Student: What surface does this minibinder cover on its target, an armadillo repeat-containing protein from Pierini?

Target: MFSSLSYLKKHTPENGTDRESYLSVLVDEYLNSNSVDAKCQVLANLANFAYDPINYVFIRDVGVYDIFLYVIKNEANSQLLHFAAAGICNLCSDPLNVDYLMKHDGVKPLENLLTSTHSETVADVITTFIQIYNNTSISNDSQRPRKSHEQDAVKQVSLHCSQ

Starting binder: MKTKEEELLEMVDEFAEEASAENIIDLIEILQEYLENKYGKNYAVDLSGMSKEELKKVLRERVEEILDEMEEEENQ

Modelled complex:
Amino acid sequence: MFSSLSYLKKHTPENGTDRESYLSVLVDEYLNSNSVDAKCQVLANLANFAYDPINYVFIRDVGVYDIFLYVIKNEANSQLLHFAAAGICNLCSDPLNVDYLMKHDGVKPLENLLTSTHSETVADVITTFIQIYNNTSISNDSQRPRKSHEQDAVKQVSLHCSQ
Amino acid sequence: MKTKEEELLEMVDEFAEEASAENIIDLIEILQEYLENKYGKNYAVDLSGMSKEELKKVLRERVEEILDEMEEEENQ
Repeated sequence: MFSSLSYLKKHTPENGTDRESYLSVLVDEYLNSNSVDAKCQVLANLANFAYDPINYVFIRDVGVYDIFLYVIKNEANSQLLHFAAAGICNLCSDPLNVDYLMKHDGVKPLENLLTSTHSETVADVITTFIQIYNNTSISNDSQRPRKSHEQDAVKQVSLHCSQ
Repeated sequence: MKTKEEELLEMVDEFAEEASAENIIDLIEILQEYLENKYGKNYAVDLSGMSKEELKKVLRERVEEILDEMEEEENQ
């Protein structure tokens, strides 16, 4: 049992707009559900809230973004992955949310989702990479989606294959 | 009314007009790795020697290849 459940229930009236309170309830429902179908339904709703920029501060503050990141890093269910990728794609129209993604190590897990069988997931990942490259506030080459990870993998394979 | 695929192609074209050659190359390489791993494609062309206009054409081609492959899978 997590103290975070008790915290979320008590926190709603203190900081609430109706949206922040509703998002806090959805986060609570996600964290406490044991049903994959219920998790998918909640995550789809959370991803839809990520479409509207007015929600971005609440999505960061109540832990919705952290749920999306957890899903792309740790889950294997393709529907959960689809909705988390869609949520991140919606958020990354804003440079601050691109920065959040990169600071929380979300780029490599997104790259891995390119192997998904869901066409919408692949399209959302490509869109998110375009959003990352369009973000002029991030200029550090070590944080770019591809170069640091692909270069290391290619070098390792080439060295082993040379005999 | 635009499809999601049409919206993606528009974003790709806009990105290619405004982005540095380095960023276009990075995105092409990501897409080529995906196509190689999933569909067995083989891309051996040195991108670093291409003009920006050539890179824009290559980028669009890779995205179109992905969309074509995804459409075939959905129809199966």

Tutor: It covers a mostly helical patch, where target L114, V122, A123, I126, F129, I130 and Y133 form a hydrophobic face bordered by charged E111, D124, R144 and R146. All three binder helices contribute. Every structure and effect on binding here is computed, not measured. Each variant is compared with the parent sequence, the best binder so far, and its edits carry forward only if it does better.

Student: Is N23E with L27F a favourable change for binding?

Tutor: No, it is predicted to be very unfavourable. On binder helix 2, N23 touches target Y133 and hydrogen-bonds to R144, while binder L27 meets target I130. The variant has no reliable placement. Phenylalanine may crowd the interface, but either edit could be responsible.

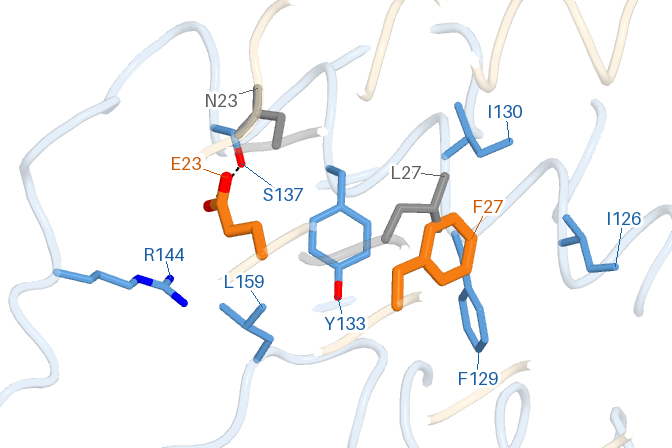
N23E and L27F near target I130, Y133 and R144, with old side chains gray, new ones orange and target residues blue. Throughout, dashed lines are the polar contacts of just the one model drawn; the description keeps to bonds found in a majority of the models.

Student: Would swapping the parent sequence for the D26Y, E29W variant improve the binder?

Tutor: No, a large setback is predicted. On helix 2, D26 lies against target Y133 and forms a salt bridge with R144, while binder E29 touches target R146. Replacing acids with bulky aromatics probably sacrifices attraction to these arginines, though the new contacts are uncertain.

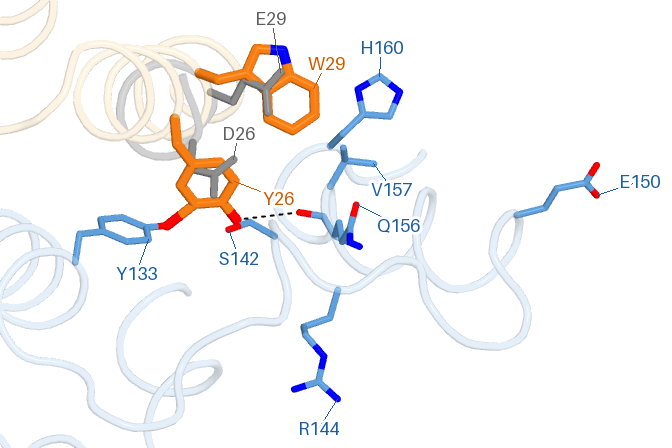
D26Y and E29W near target Y133, R144 and H160.

Student: Does M11Y with D26Y weaken or strengthen the grip?

Tutor: It greatly weakens the predicted grip, leaving no dependable pose. Position 26 again loses its charge, and on helix 1, a rigid ring replaces the flexible methionine that fits against target T127 and I130. Either could hurt.

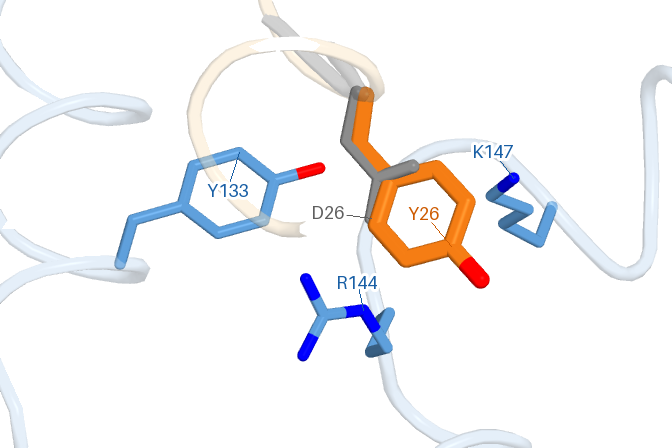
D26Y overlaid on the parent's pose, near target Y133, R144 and K147.

Student: Is L27V with E33D favourable?

Tutor: No, it is computed to be strongly unfavourable. Both edits shorten helix 2 side chains, so valine may fall short of target I130, and aspartate may miss the salt bridge to target R146. Without a trustworthy pose, that remains an inference.

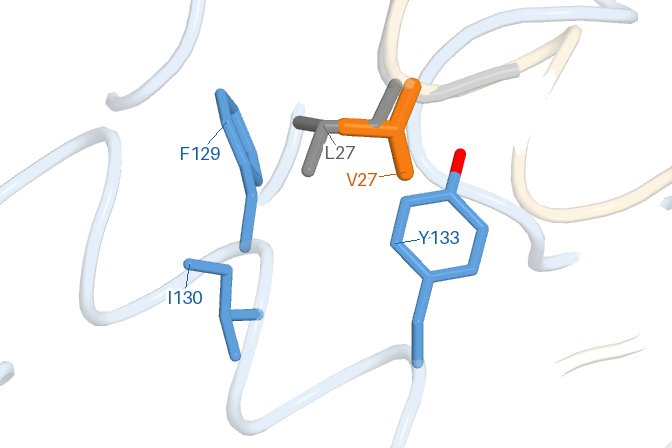
L27V overlaid on the parent's pose, near target F129, I130 and Y133.

Student: Would adopting K41V with I66L be an improvement?

Tutor: Yes, a large predicted improvement, and this becomes the parent sequence. Loop position 41 has no lasting target contact before or after. On helix 3, I66 touches target I126, whereas leucine meets V122 and A123. The binder shifts: its K4 gains a salt bridge to target E120, and its L27 and I30 reach target I126 and L114 respectively, though some other packing is lost. Moving the side chain's branch away from the backbone may improve the fit, but neither edit is tested alone.

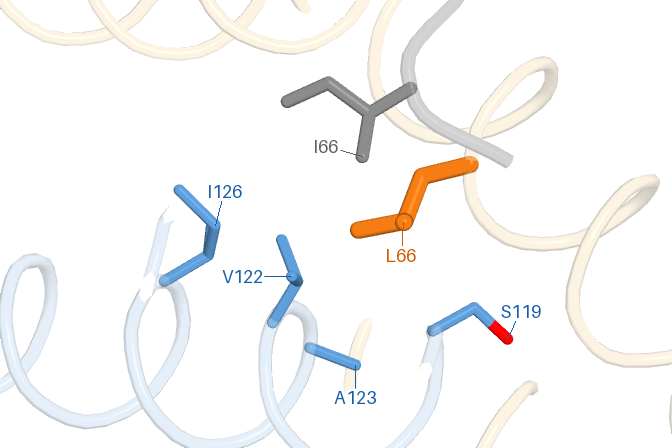
I66L near target V122, A123 and I126.

Student: Do E7L and E33L tighten or loosen the grip?

Tutor: They loosen the modelled grip. On helix 1, E7 only grazes target Y51, but binder E33 now rests against target H160 and hydrogen-bonds to it. Neither leucine keeps a stable contact, so the variant seems to surrender a polar interaction without gaining hydrophobic packing.

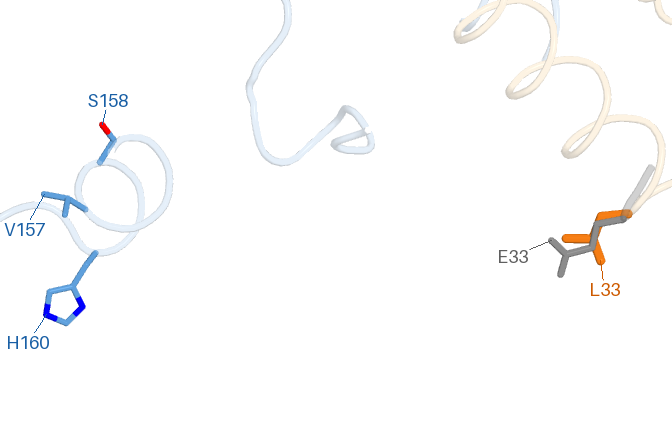
E33L near target V157, S158 and H160.

Student: Does L8F with E73K favour binding?

Tutor: No, the prediction is much worse. L8 on helix 1 sits against target T127, and E73 on helix 3 hydrogen-bonds to target S119, including its backbone. The variant cannot be placed confidently. Phenylalanine may be too large, and lysine cannot accept hydrogen bonds as glutamate does.

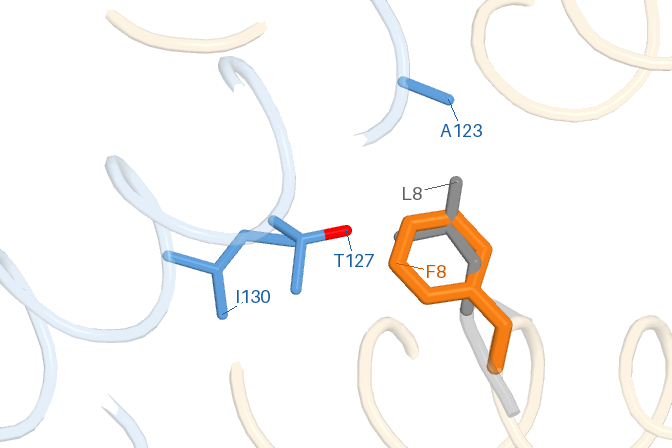
L8F overlaid on the parent's pose, near target A123, T127 and I130.

Student: Would the L31I, K38S variant improve on the parent sequence?

Tutor: No, it is a major predicted setback. On helix 2, either residue at 31 touches target I126, but serine loses the hydrogen bond from K38 to the backbone of target T117. Lysine's reach may matter, although isoleucine's different shape could also contribute.

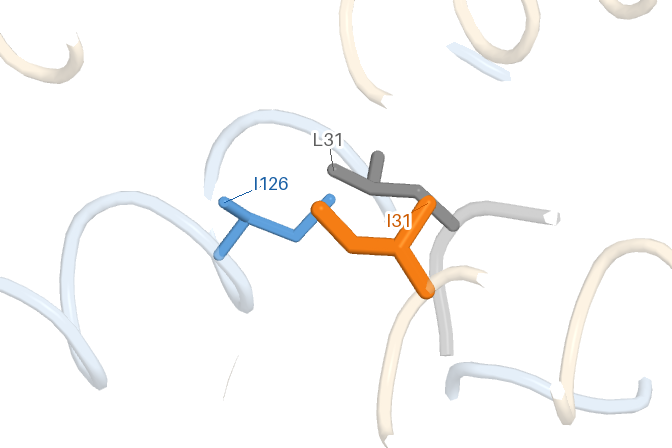
L31I beside target I126.

Student: Is the grip stronger or weaker with D26E and Y34L?

Tutor: It is expected to be weaker. Binder position 26 stays against target Y133, while 34, also on helix 2, moves from target V122 to L114. The pose shifts, rearranging helix 1 contacts and breaking the bridge from binder K4 to target E120. Changes in size may therefore be felt across the interface.

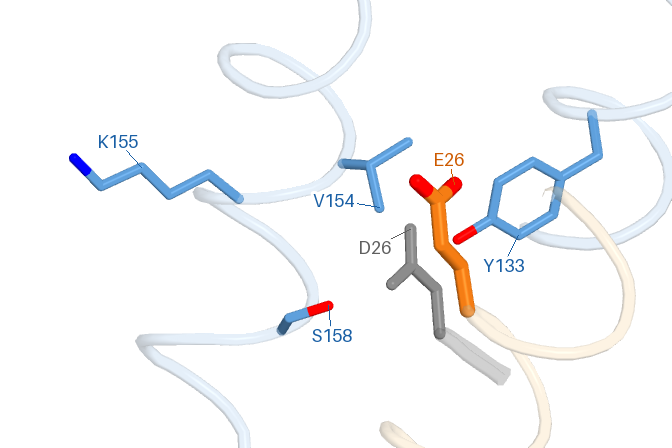
D26E near target Y133, V154 and K155.

Student: Is N37K with M70V a favourable change?

Tutor: Yes, it is predicted to be favourable, and both edits join the parent sequence. Position 37 on helix 2 has no persistent target contact either way. On helix 3, methionine touches target S119, E120 and A123, whereas valine nestles against T117, H118, S119 and V122. As the pose shifts, binder L8 gains target A123 and I126, while binder K4 loses its bridge to target E120, suggesting that bridge is dispensable. Compact valine may suit this junction of loop and helix, though N37K could share the credit.

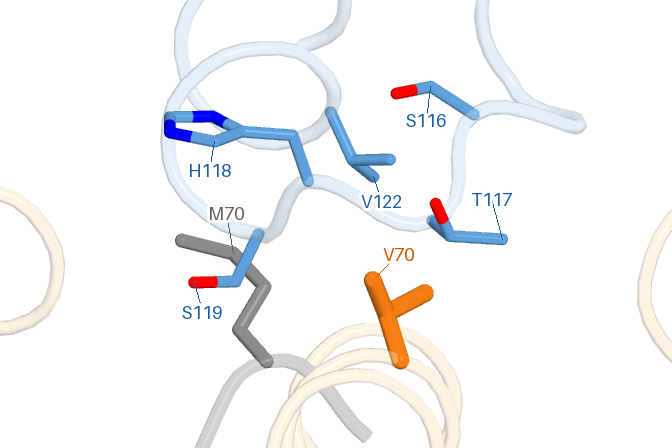
M70V near target T117, H118, S119 and V122, with the old binder overlaid on the new pose.

Student: Would switching to E22M with E33G be an improvement?

Tutor: No, the computed setback is large. On helix 2, methionine loses the salt bridge from E22 to target R144. Glycine removes an acid close to target E111, which might ease repulsion, but it also tends to destabilise helices. The pose shifts, and binder I30 loses target E111 and F129.

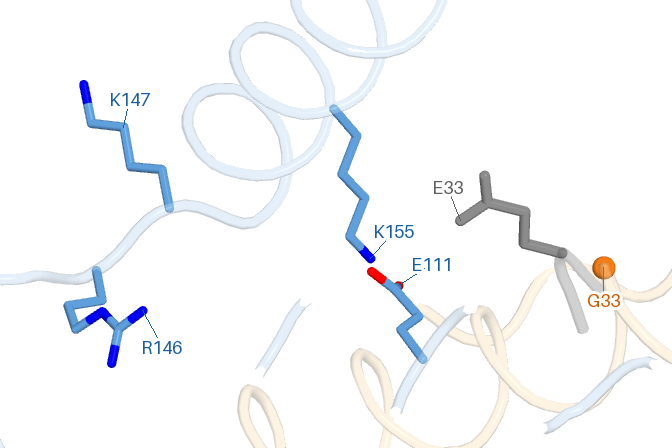
E33G near target E111 and R146.

Student: Do A21N and V45P weaken or strengthen the grip?

Tutor: Neither, the predicted grip is essentially unchanged, so the parent sequence stays. Position 21 on helix 2 and loop position 45 make no sustained target contact before or after, which probably explains their tolerance.

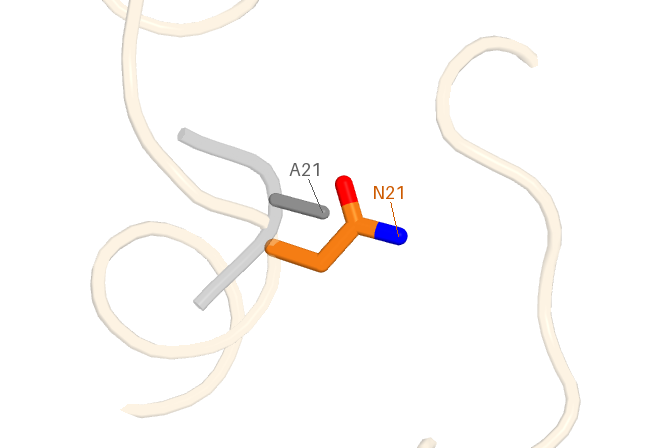
A21N, with no target residue close enough to draw.

Student: Is V12L with E74N favourable for binding?

Tutor: No, it is modelled as unfavourable. On helix 1, leucine rests against target I130, which valine only brushes. On helix 3, the hydrogen bond from position 74 moves from target S119 to the T117 backbone. Meanwhile, binder K4 and V70 lose target A123 and V122 respectively, which may outweigh the added packing.

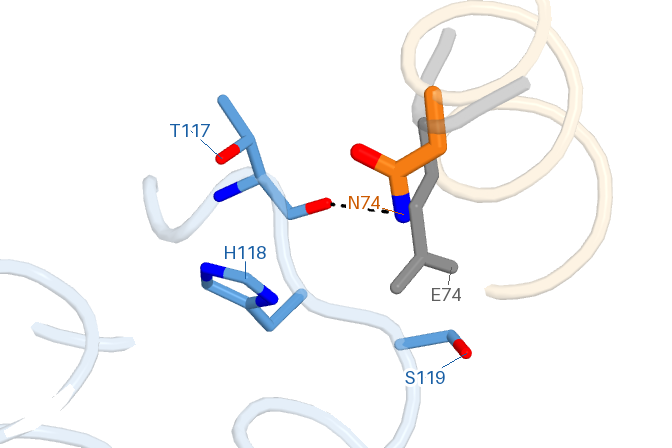
E74N near target T117, H118 and S119.

Student: Would the E36L, L66H variant be a step up?

Tutor: No, a lateral change is predicted, and it is not kept. Position 36 on helix 2 has no regular target partner in either form, and histidine at 66 touches target V122 as leucine does. Some contacts disappear, including the hydrogen bond from binder N23 to target R144, so the contacts do not fully explain the tie.

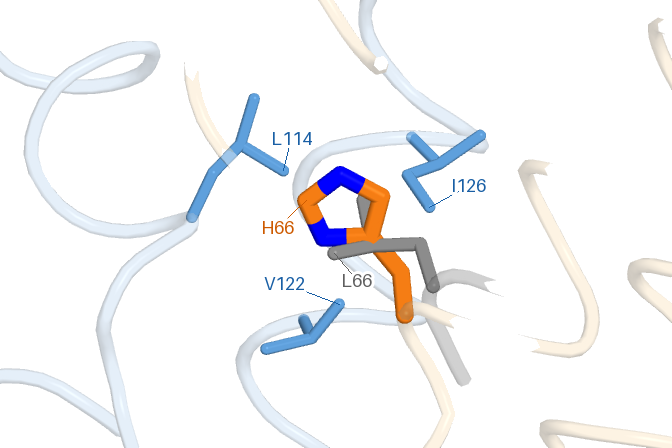
L66H near target L114, V122 and I126.

Student: What do E29K and L67P do to the grip?

Tutor: They sharply weaken the predicted grip, and no credible pose emerges. Binder E29 now has no stable target contact, but L67 covers target V122 and A123. Proline probably disrupts that packing and helix 3 itself, though the charge reversal may also matter.

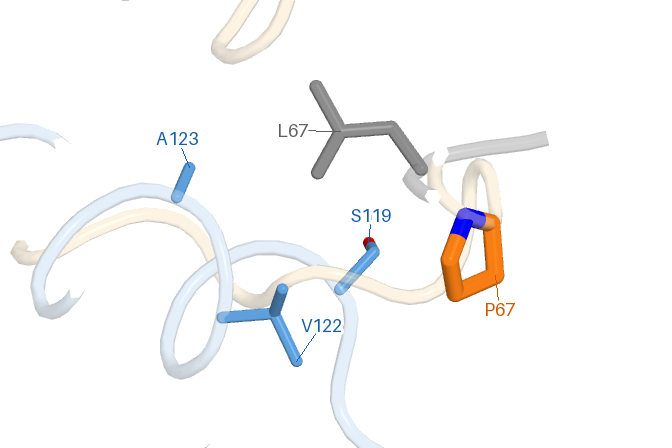
L67P overlaid on the parent's pose, near target S119, V122 and A123.

Student: Is I30G with V70M a favourable change?

Tutor: No, it is predicted to be highly unfavourable, with no reliable placement. Glycine removes the helix 2 side chain lying against target E111, F129 and R146, while methionine replaces the valine beside the target loop. Earlier parent sequences accommodate M70, so I30G is the likelier cause.

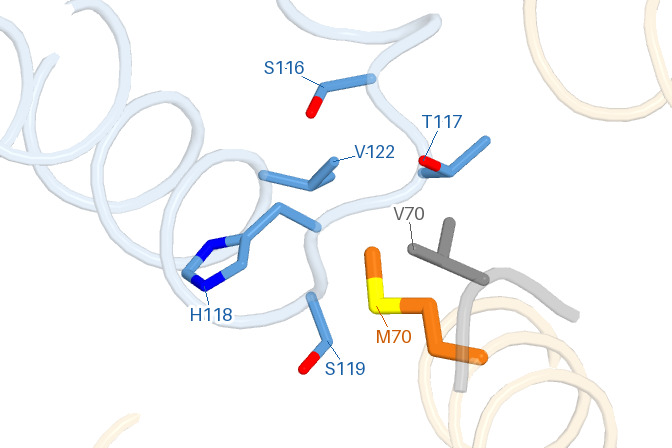
V70M overlaid on the parent's pose, near target T117, H118, S119 and V122.

Student: Which design is best overall?

Tutor: The one carrying N37K, K41V, I66L and M70V. It is predicted to bind far better than the start, with a confidently modelled interface.

Final binder: MKTKEEELLEMVDEFAEEASAENIIDLIEILQEYLEKKYGVNYAVDLSGMSKEELKKVLRERVEELLDEVEEEENQ

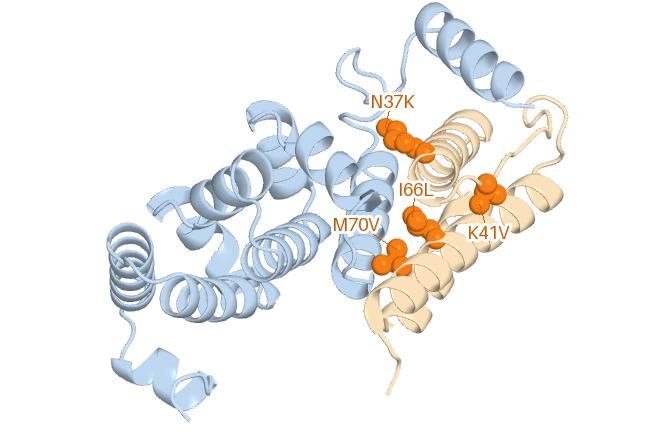
The final complex, with the target pale blue, the binder pale orange and changed side chains as orange spheres.

Student: What does this target want from a binder?

Tutor: The predictions favour a hydrophobic centre. Binder L8, M11, F15, L27, I30 and L31 cover the target helix from A123 to Y133, while binder Y34 lies against target L114 and T115. Binder L66, L67 and compact V70 gather around target V122, although histidine appears tolerated at 66.

Around that centre, they favour matched polar groups: acids at binder 22 and 26 for target R144, lysine at 4 for target D124, a long hydrogen-bond donor at 38 for the backbone around target S116, and glutamate at 74 for target S119.

Because the edits come in pairs, individual lessons remain tentative. Still, the predictions argue against aromatics at binder 8, 11, 26 or 27, shortening 27, 30 or 38, removing the acids facing target R144, and putting glycine or proline into the contacting helices.